# Nanobody variants against ParE

The nanobody covers a mostly helical surface of the plasmid stabilization system protein ParE from Methylobacteriaceae, where leucine, alanine and methionine side chains lie among aspartates and a glutamine. It reaches this surface with its CDR1 and CDR3 loops.

Target sequence: MRLRLTRPAASQLDKVLAYLDRRNPQGARKVQQRLGAAMDLLLHHPFAGSRTARPGIRRLMARPYPYAITYQVAANEIVILGIRHTARRPQP

Starting nanobody: EVQLVESGGGLVQPGRSLTLSCAASGFNFRPYSMGWYRQAPGKQRELVAAINNEGAKYADSVKGRFTISRDNAKNSIYLQMNSLRPEDTALYYCAASLFEGFVLYWGQGTQVTVSS

Predicted starting complex, target first:
Amino acid sequence: MRLRLTRPAASQLDKVLAYLDRRNPQGARKVQQRLGAAMDLLLHHPFAGSRTARPGIRRLMARPYPYAITYQVAANEIVILGIRHTARRPQP
Amino acid sequence: EVQLVESGGGLVQPGRSLTLSCAASGFNFRPYSMGWYRQAPGKQRELVAAINNEGAKYADSVKGRFTISRDNAKNSIYLQMNSLRPEDTALYYCAASLFEGFVLYWGQGTQVTVSS
Repeated sequence: MRLRLTRPAASQLDKVLAYLDRRNPQGARKVQQRLGAAMDLLLHHPFAGSRTARPGIRRLMARPYPYAITYQVAANEIVILGIRHTARRPQP
Repeated sequence: EVQLVESGGGLVQPGRSLTLSCAASGFNFRPYSMGWYRQAPGKQRELVAAINNEGAKYADSVKGRFTISRDNAKNSIYLQMNSLRPEDTALYYCAASLFEGFVLYWGQGTQVTVSS
């Protein structure tokens, strides 16, 4: 099982890490480690994330940090589709 | 676009030295752990050296002979390879990772051949 990021997901990850590194380098390392651990979890437990409204697309929260990982499970790989801050929630 | 571009490979005699370079672009270099991996024909890709903000690590087979270094201003890492042996012959890859063992980006590789 392999993991890869789409180009948009890689860009989102980079922006998150750069923003945090500028404002709180110690906190940035903790978030970086948590995001890495979450992706490693998906390699061992591909369906650990919750289903979304879009078929085949799942979402894993990087608790306790306010970031969500959106991904899909392909035949031999986990494809990370997005990494986004969860500061605003959709209305029911 | 993320790019890791290796250079400095070549054919050298045993006992000689080479310096490999890797230039990174398309991402914010400083937060990532950087490293060198190598793959000889018929063998699995293996870690050679890695460097982050806390220091460097080396494979046992290269300790004392190879030195990894990092220049954040140039978005680059280097591998100084001294006392080269035929067993060091491999395709050498630059890698960027979130933490040890989790590589996000790979370079295309540069060939090092150590032969008489």

Structures and outcomes alike are computed, not measured, with each effect resting on how a structure prediction model scores the interface. Each round applies one or more swaps to the reference, the best design so far. Numbering is sequential along each chain, and swaps are always in the binder.

Round 1. L to R at position 98 replaces a CDR3 leucine that lies against target L13 and Q32 and has a backbone hydrogen bond with the latter. The swap is predicted to be deleterious. No reliable pose emerges, but a charged side chain is probably ill suited to this largely nonpolar patch.

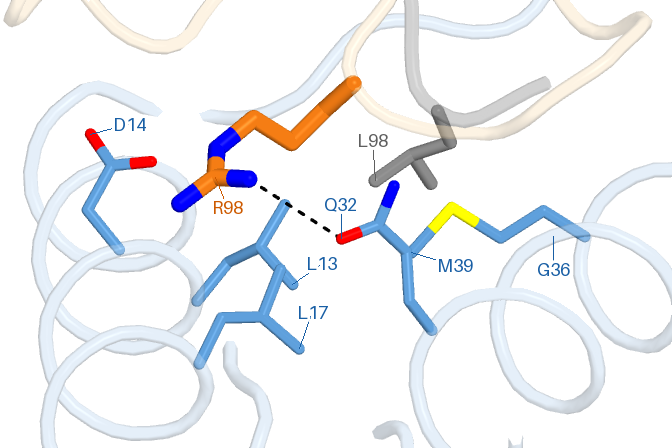
L to R at position 98, with the old side chain gray, the new one orange and target residues, including L13 and Q32, blue. The close-ups each come from a single predicted structure, whose polar contacts are dashed; the text counts only contacts that most of the models share.

Round 2. The swaps are F to N at position 27, L to S at 98 and Y to V at 105. Binder L98 meets target L13 and Q32, while the two aromatics only graze target D14 and A10, respectively. Computed binding goes down sharply. The complex is too uncertain to inspect; losing nonpolar surface at 98 is one possible cause.

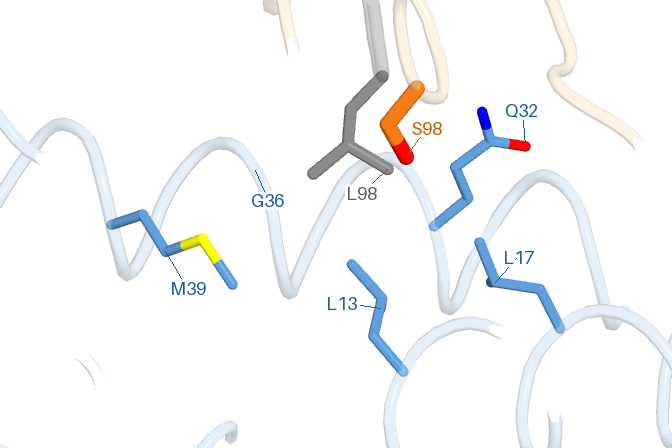
L to S at position 98, overlaid on the reference pose, near target L13, L17 and Q32.

Round 3. N to T at position 28 accompanies F to I at 102. The CDR1 asparagine hydrogen bonds to target D14 and touches A18; the CDR3 phenylalanine rests on target L3 and M39. The pair is inferior by the score. Without a dependable structure, the cost cannot be traced to either swap.

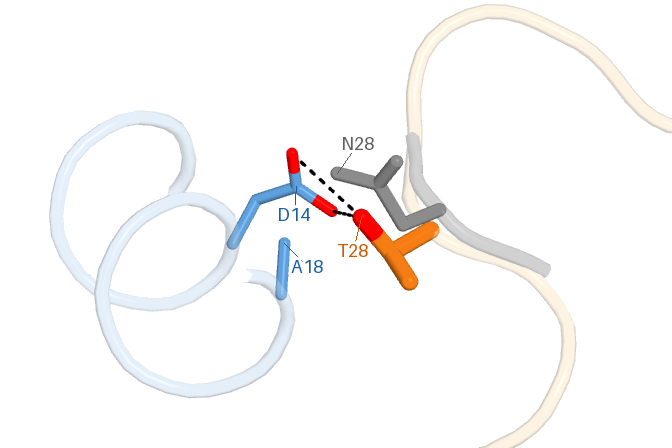
N to T at position 28, beside target D14 and A18.

Round 4. N to A at position 28 and L to F at 98 alter the partners of target D14 and A18, and of target L13 and Q32, respectively. The result is predicted to be neutral, so the start remains the reference. Alanine keeps the backbone hydrogen bond to target D14 but loses the side-chain one. Phenylalanine additionally reaches target L17, L35, G36 and M39, and binder Y32 settles against target L17. Extra packing may offset the missing bond.

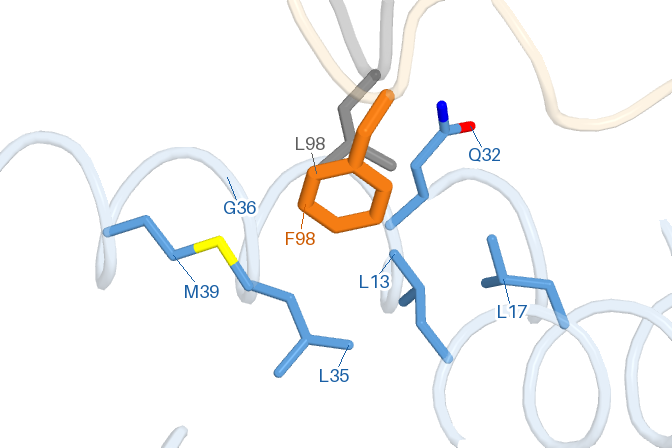
L to F at position 98, among target L13, L17, L35 and M39.

Round 5. F to Y at position 102 adds a hydroxyl to the ring that contacts target L3 and M39. A large predicted loss follows. The binder cannot be placed reliably, but the hydroxyl may be forced to give up water without finding a hydrogen bond partner.

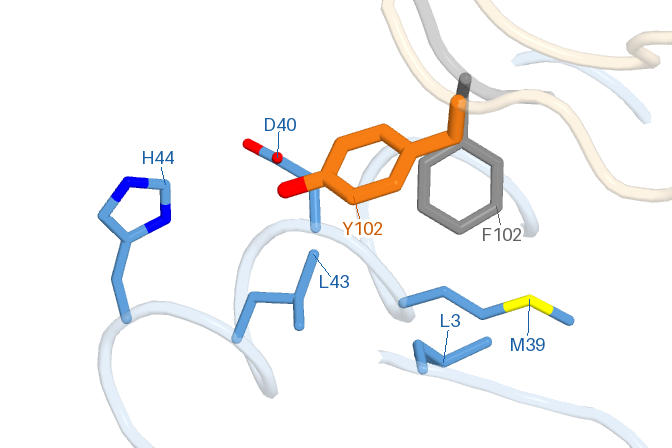
F to Y at position 102, overlaid on the reference pose, near target L3, M39 and L43.

Round 6. This variant combines Y to F at position 32, L to Y at 98 and F to L at 99. In that order, the old residues skim target D14 and L17, contact target L13 and Q32, and cover target G36. The combination is expected to hurt badly. No trustworthy pose is available to explain it or separate the swaps.

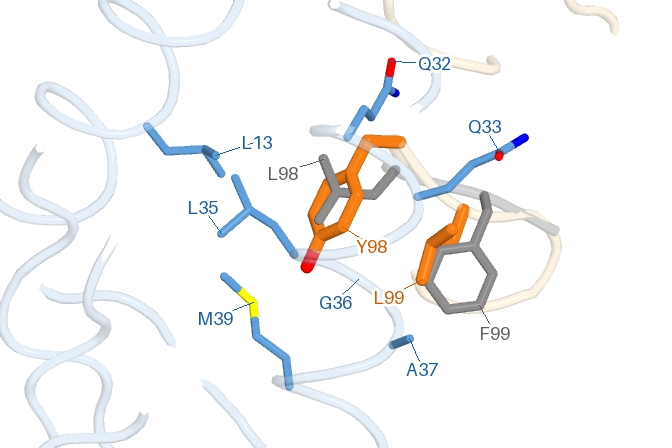
L to Y at position 98 and F to L at 99, overlaid on the reference pose, with target L13, Q32 and G36.

Round 7. P to L at position 31 joins L to V at both 98 and 104. The CDR1 proline touches target D21 and has a backbone hydrogen bond with target Q32; binder L98 meets target L13 and Q32, and binder L104 meets target L5. The set is predicted to be beneficial and becomes the reference. Binder L31 loses that backbone bond but spans target L17, A18 and D21. Binder V98 adds target L17, binder V104 shifts to target A10, and binder F99 gains target L13. Broader nonpolar coverage of this helix may be responsible, though no swap can be credited alone.

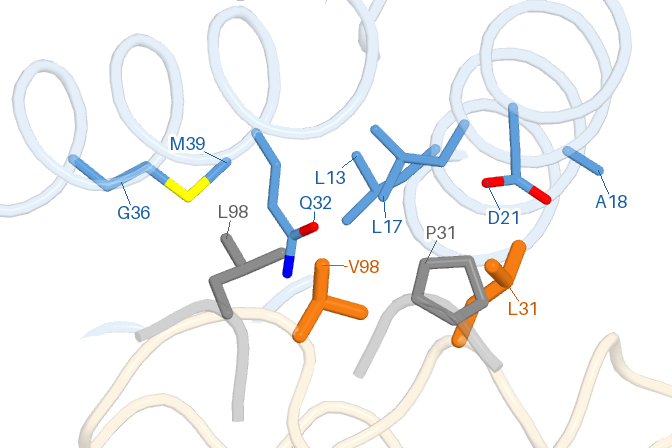
L to V at position 98 and P to L at 31, with target L13, L17, A18 and D21.

Round 8. N to D at position 28 changes the amide that hydrogen bonds to target D14 into a carboxylate. This variant is far inferior by the score. Its pose is unresolved, but since the side chain's size hardly changes, repulsion between the two aspartates is the likely reason.

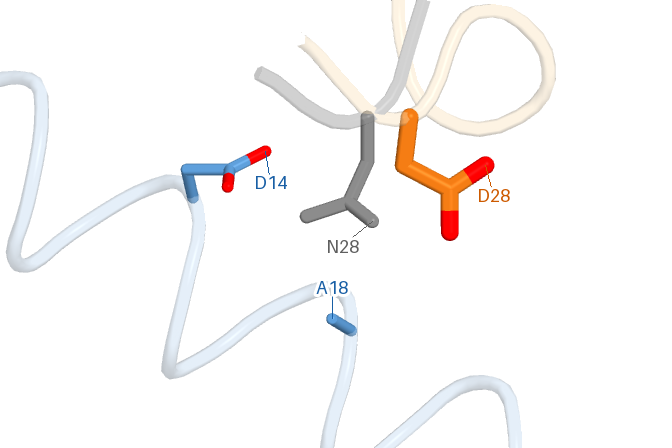
N to D at position 28, next to target D14 and A18.

Round 9. F to I at position 102 now comes alone, replacing a ring that touches target L3, D40 and L43 in this reference. Computed binding goes up, and the swap is carried forward. Isoleucine sits on target M39, while binder F99 trades target L13 and Q32 for A37 and D40. The backbone hydrogen bond with target Q32 passes from binder V98 to L31. The smaller side chain may let CDR3 settle more comfortably. This casts suspicion on the threonine in round 3, although the background differs.

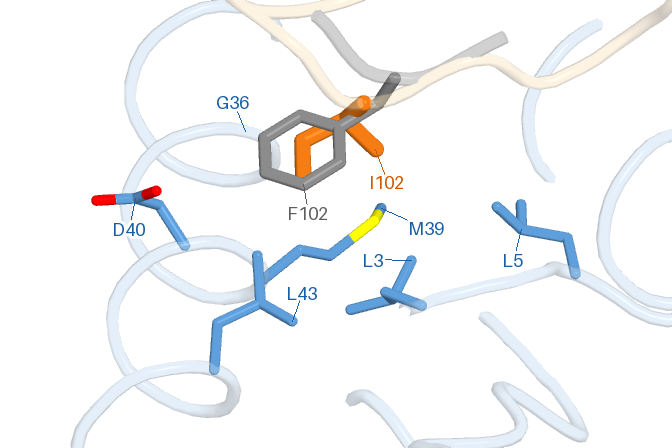
F to I at position 102, with target L3, M39, D40 and L43.

Round 10. The swaps are Y to H at position 32, V to Y at 98 and V to L at 104. Binder Y32 hydrogen bonds to target D14, binder V98 touches target L13, and binder V104 touches target L5 and A10. The predicted loss is large. Histidine keeps the bond to target D14 and the new tyrosine adds another, along with wider packing, but binder N28 loses both its hydrogen bonds there. The tyrosine may be displacing a better partner for that aspartate.

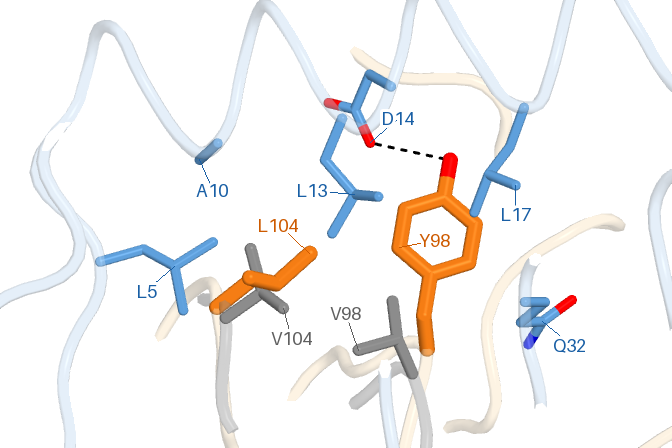
V to Y at position 98 and V to L at 104, with target L5, L13, D14 and Q32.

Round 11. N to Y at position 28, L to Y at 31 and I to T at 102 come together. They replace, in turn, a hydrogen bond partner of target D14, the cover over target L17, A18 and D21, and a contact with target M39. The trio is predicted to be strongly deleterious. The geometry is uncertain; crowding in CDR1 and added polarity at 102 are both plausible causes.

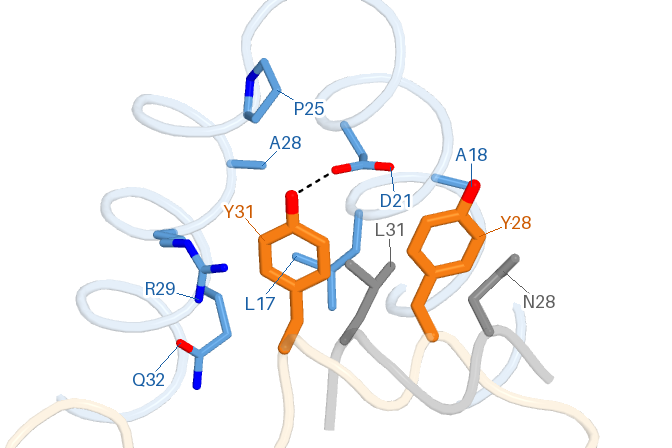
L to Y at position 31 and N to Y at 28, near target L17, A18, D21 and Q32.

Round 12. N to H at position 28 and Y to H at 32 change both CDR1 side chains that hydrogen bond to target D14. Computed binding falls steeply. Binder H28 retains the backbone bond, but its side chain bonds to target D21 instead, and binder H32 only brushes the target. CDR3 also sheds contacts with target A10, A37 and D40. Bonding to target D21 seems a poor substitute for engaging D14.

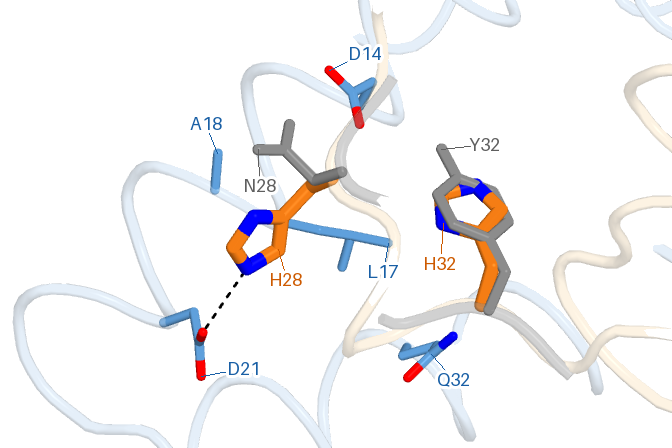
N to H at position 28 and Y to H at 32, with target D14, D21 and Q32.

Round 13. This round makes N to Y at position 28, L to W at 31 and F to Y at 99. The asparagine bonds to target D14, the leucine covers target L17, A18 and D21, and the phenylalanine covers target G36, A37 and D40. By the score, the result is much inferior. Tryptophan extends to target P25, A28 and R29, both new CDR1 residues hydrogen bond to target D21, and position 99 keeps its neighbors. The added contacts apparently cannot make up for other costs, perhaps including the lost side-chain bond to target D14.

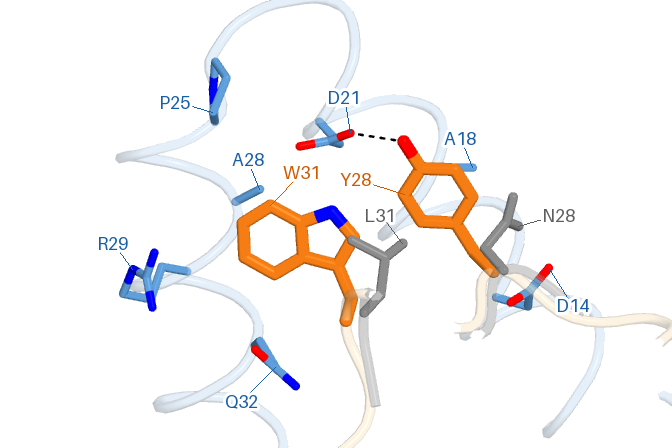
L to W at position 31 and N to Y at 28, with target D14, D21, P25 and R29.

Round 14. L to Q at position 31 and I to W at 102 replace the aliphatic residues lying on target L17, A18 and D21, and on target M39. The pair is expected to hurt considerably. No convincing complex is predicted; glutamine may be too polar for its site, or tryptophan too bulky.

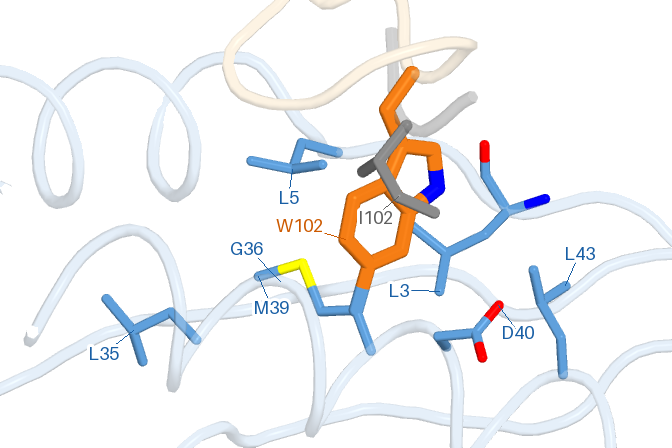
I to W at position 102, among target L3, L5, M39 and L43.

Round 15. L to F at position 31 and Y to R at 32 affect adjacent residues, one resting on target L17, A18 and D21, the other bonded to target D14. Computed binding drops a long way. Arginine could in principle pair with the aspartate, but the pose is too doubtful to show whether it does or to explain the drop.

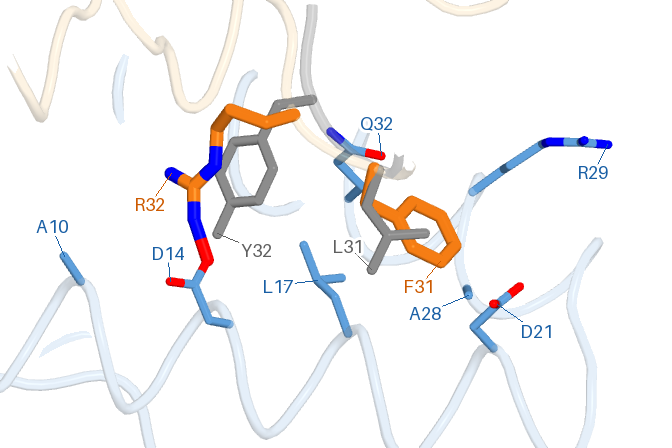
L to F at position 31 and Y to R at 32, near target D14, L17 and D21.

Round 16. R to K at position 30, Y to H at 32 and F to M at 99 are combined. The arginine forms a salt bridge with target D21, the tyrosine bonds to target D14, and the phenylalanine lies over target G36, A37 and D40. The outcome is a heavy predicted loss. Lysine preserves the salt bridge, methionine retains only target G36, and histidine loses the bond to target D14. That bond may contribute, although round 10 fares badly even with histidine keeping it.

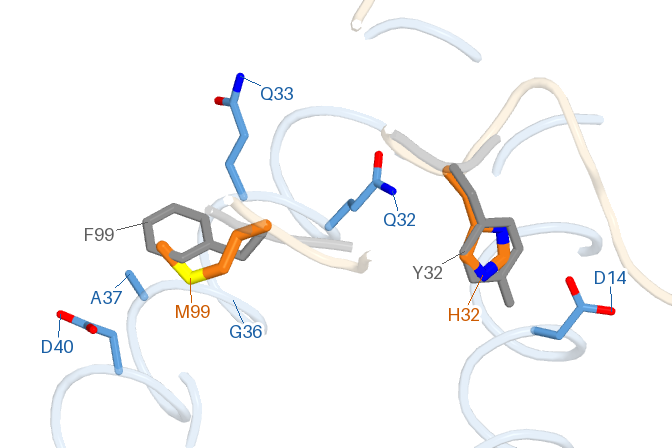
F to M at position 99 and Y to H at 32, with target D14, G36, A37 and D40.

Round 17. The swaps are L to F at position 31, I to D at 102 and Y to P at 105. The leucine contacts target L17, A18 and D21, the isoleucine contacts target M39, and the tyrosine hydrogen bonds to the backbone of target A10. Together they are predicted to be highly deleterious. With no credible pose, the reasons are speculative: aspartate brings negative charge near target D40, and proline cannot make the tyrosine's bond.

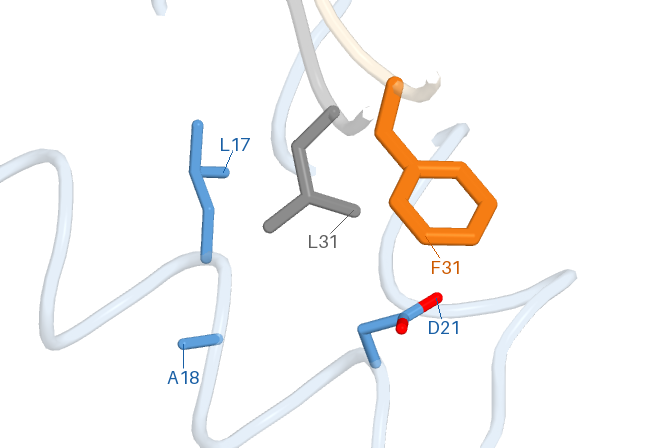
L to F at position 31, overlaid on the reference pose, beside target L17, A18 and D21.

Round 18. L to I at position 31 and F to M at 99 change the residues covering target L17, A18 and D21, and target G36, A37 and D40. The pair is expected to help and becomes the reference. Isoleucine keeps target L17 and D21 and the backbone bond with Q32, while methionine keeps target G36 and D40. Binder V104 leaves target L5 and takes over target L13 from binder V98. The contacts do not clearly explain the gain, but it suggests that methionine alone does not account for round 16.

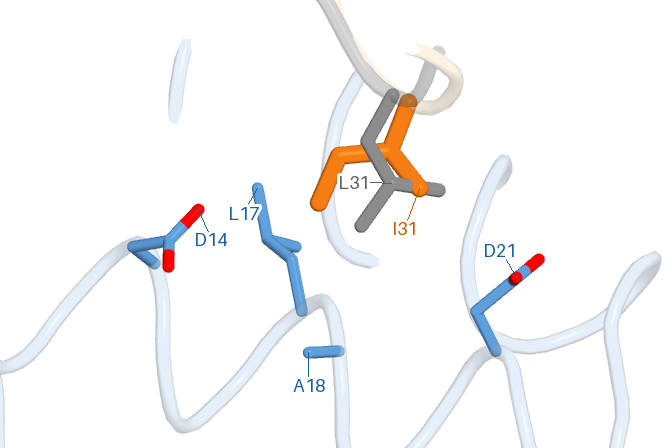
L to I at position 31, with target D14, L17, A18 and D21.

The best design overall is that of round 18, far superior to the start by the score, with a moderately confident predicted interface. It carries P to I at position 31, L to V at 98, F to M at 99, F to I at 102 and L to V at 104.

Final nanobody: EVQLVESGGGLVQPGRSLTLSCAASGFNFRIYSMGWYRQAPGKQRELVAAINNEGAKYADSVKGRFTISRDNAKNSIYLQMNSLRPEDTALYYCAASVMEGIVVYWGQGTQVTVSS

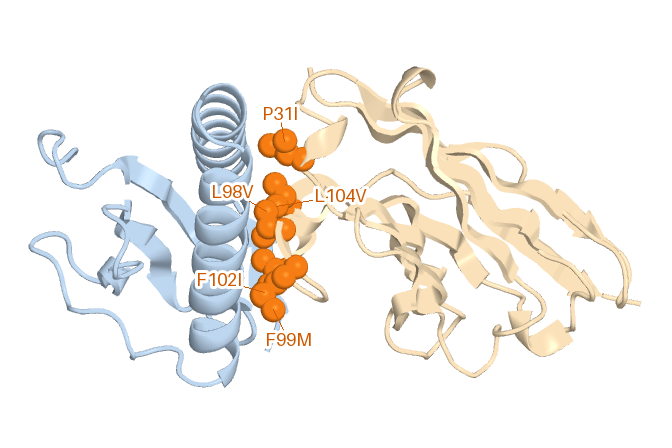
The whole final complex, with the target pale blue, the binder pale orange and side chains that differ from the start as orange spheres.

Against this target, the predictions favor hydrogen bonds to target D14 combined with moderately sized nonpolar side chains along the helices. Binder N28 and Y32 supply those bonds through an amide and a hydroxyl, and binder Y105 bonds to the backbone of target A10. The favored packing puts binder I31 on target L17 and D21, V98 on target Q32, M99 on target G36 and D40, I102 on target M39 and D40, and V104 on target A10 and L13. Of these packing residues, only I102 has its benefit isolated by a single swap.

The clearest things to avoid in the binder are aspartate at 28, arginine at 98 and tyrosine at 102, each a predicted loss alone. Aromatics at 31, replacements for Y32 and tyrosine at 98 also look unfavorable, though they appear only in combinations. Variants that gain contacts elsewhere while giving up hydrogen bonds to target D14 are predicted to be neutral at best.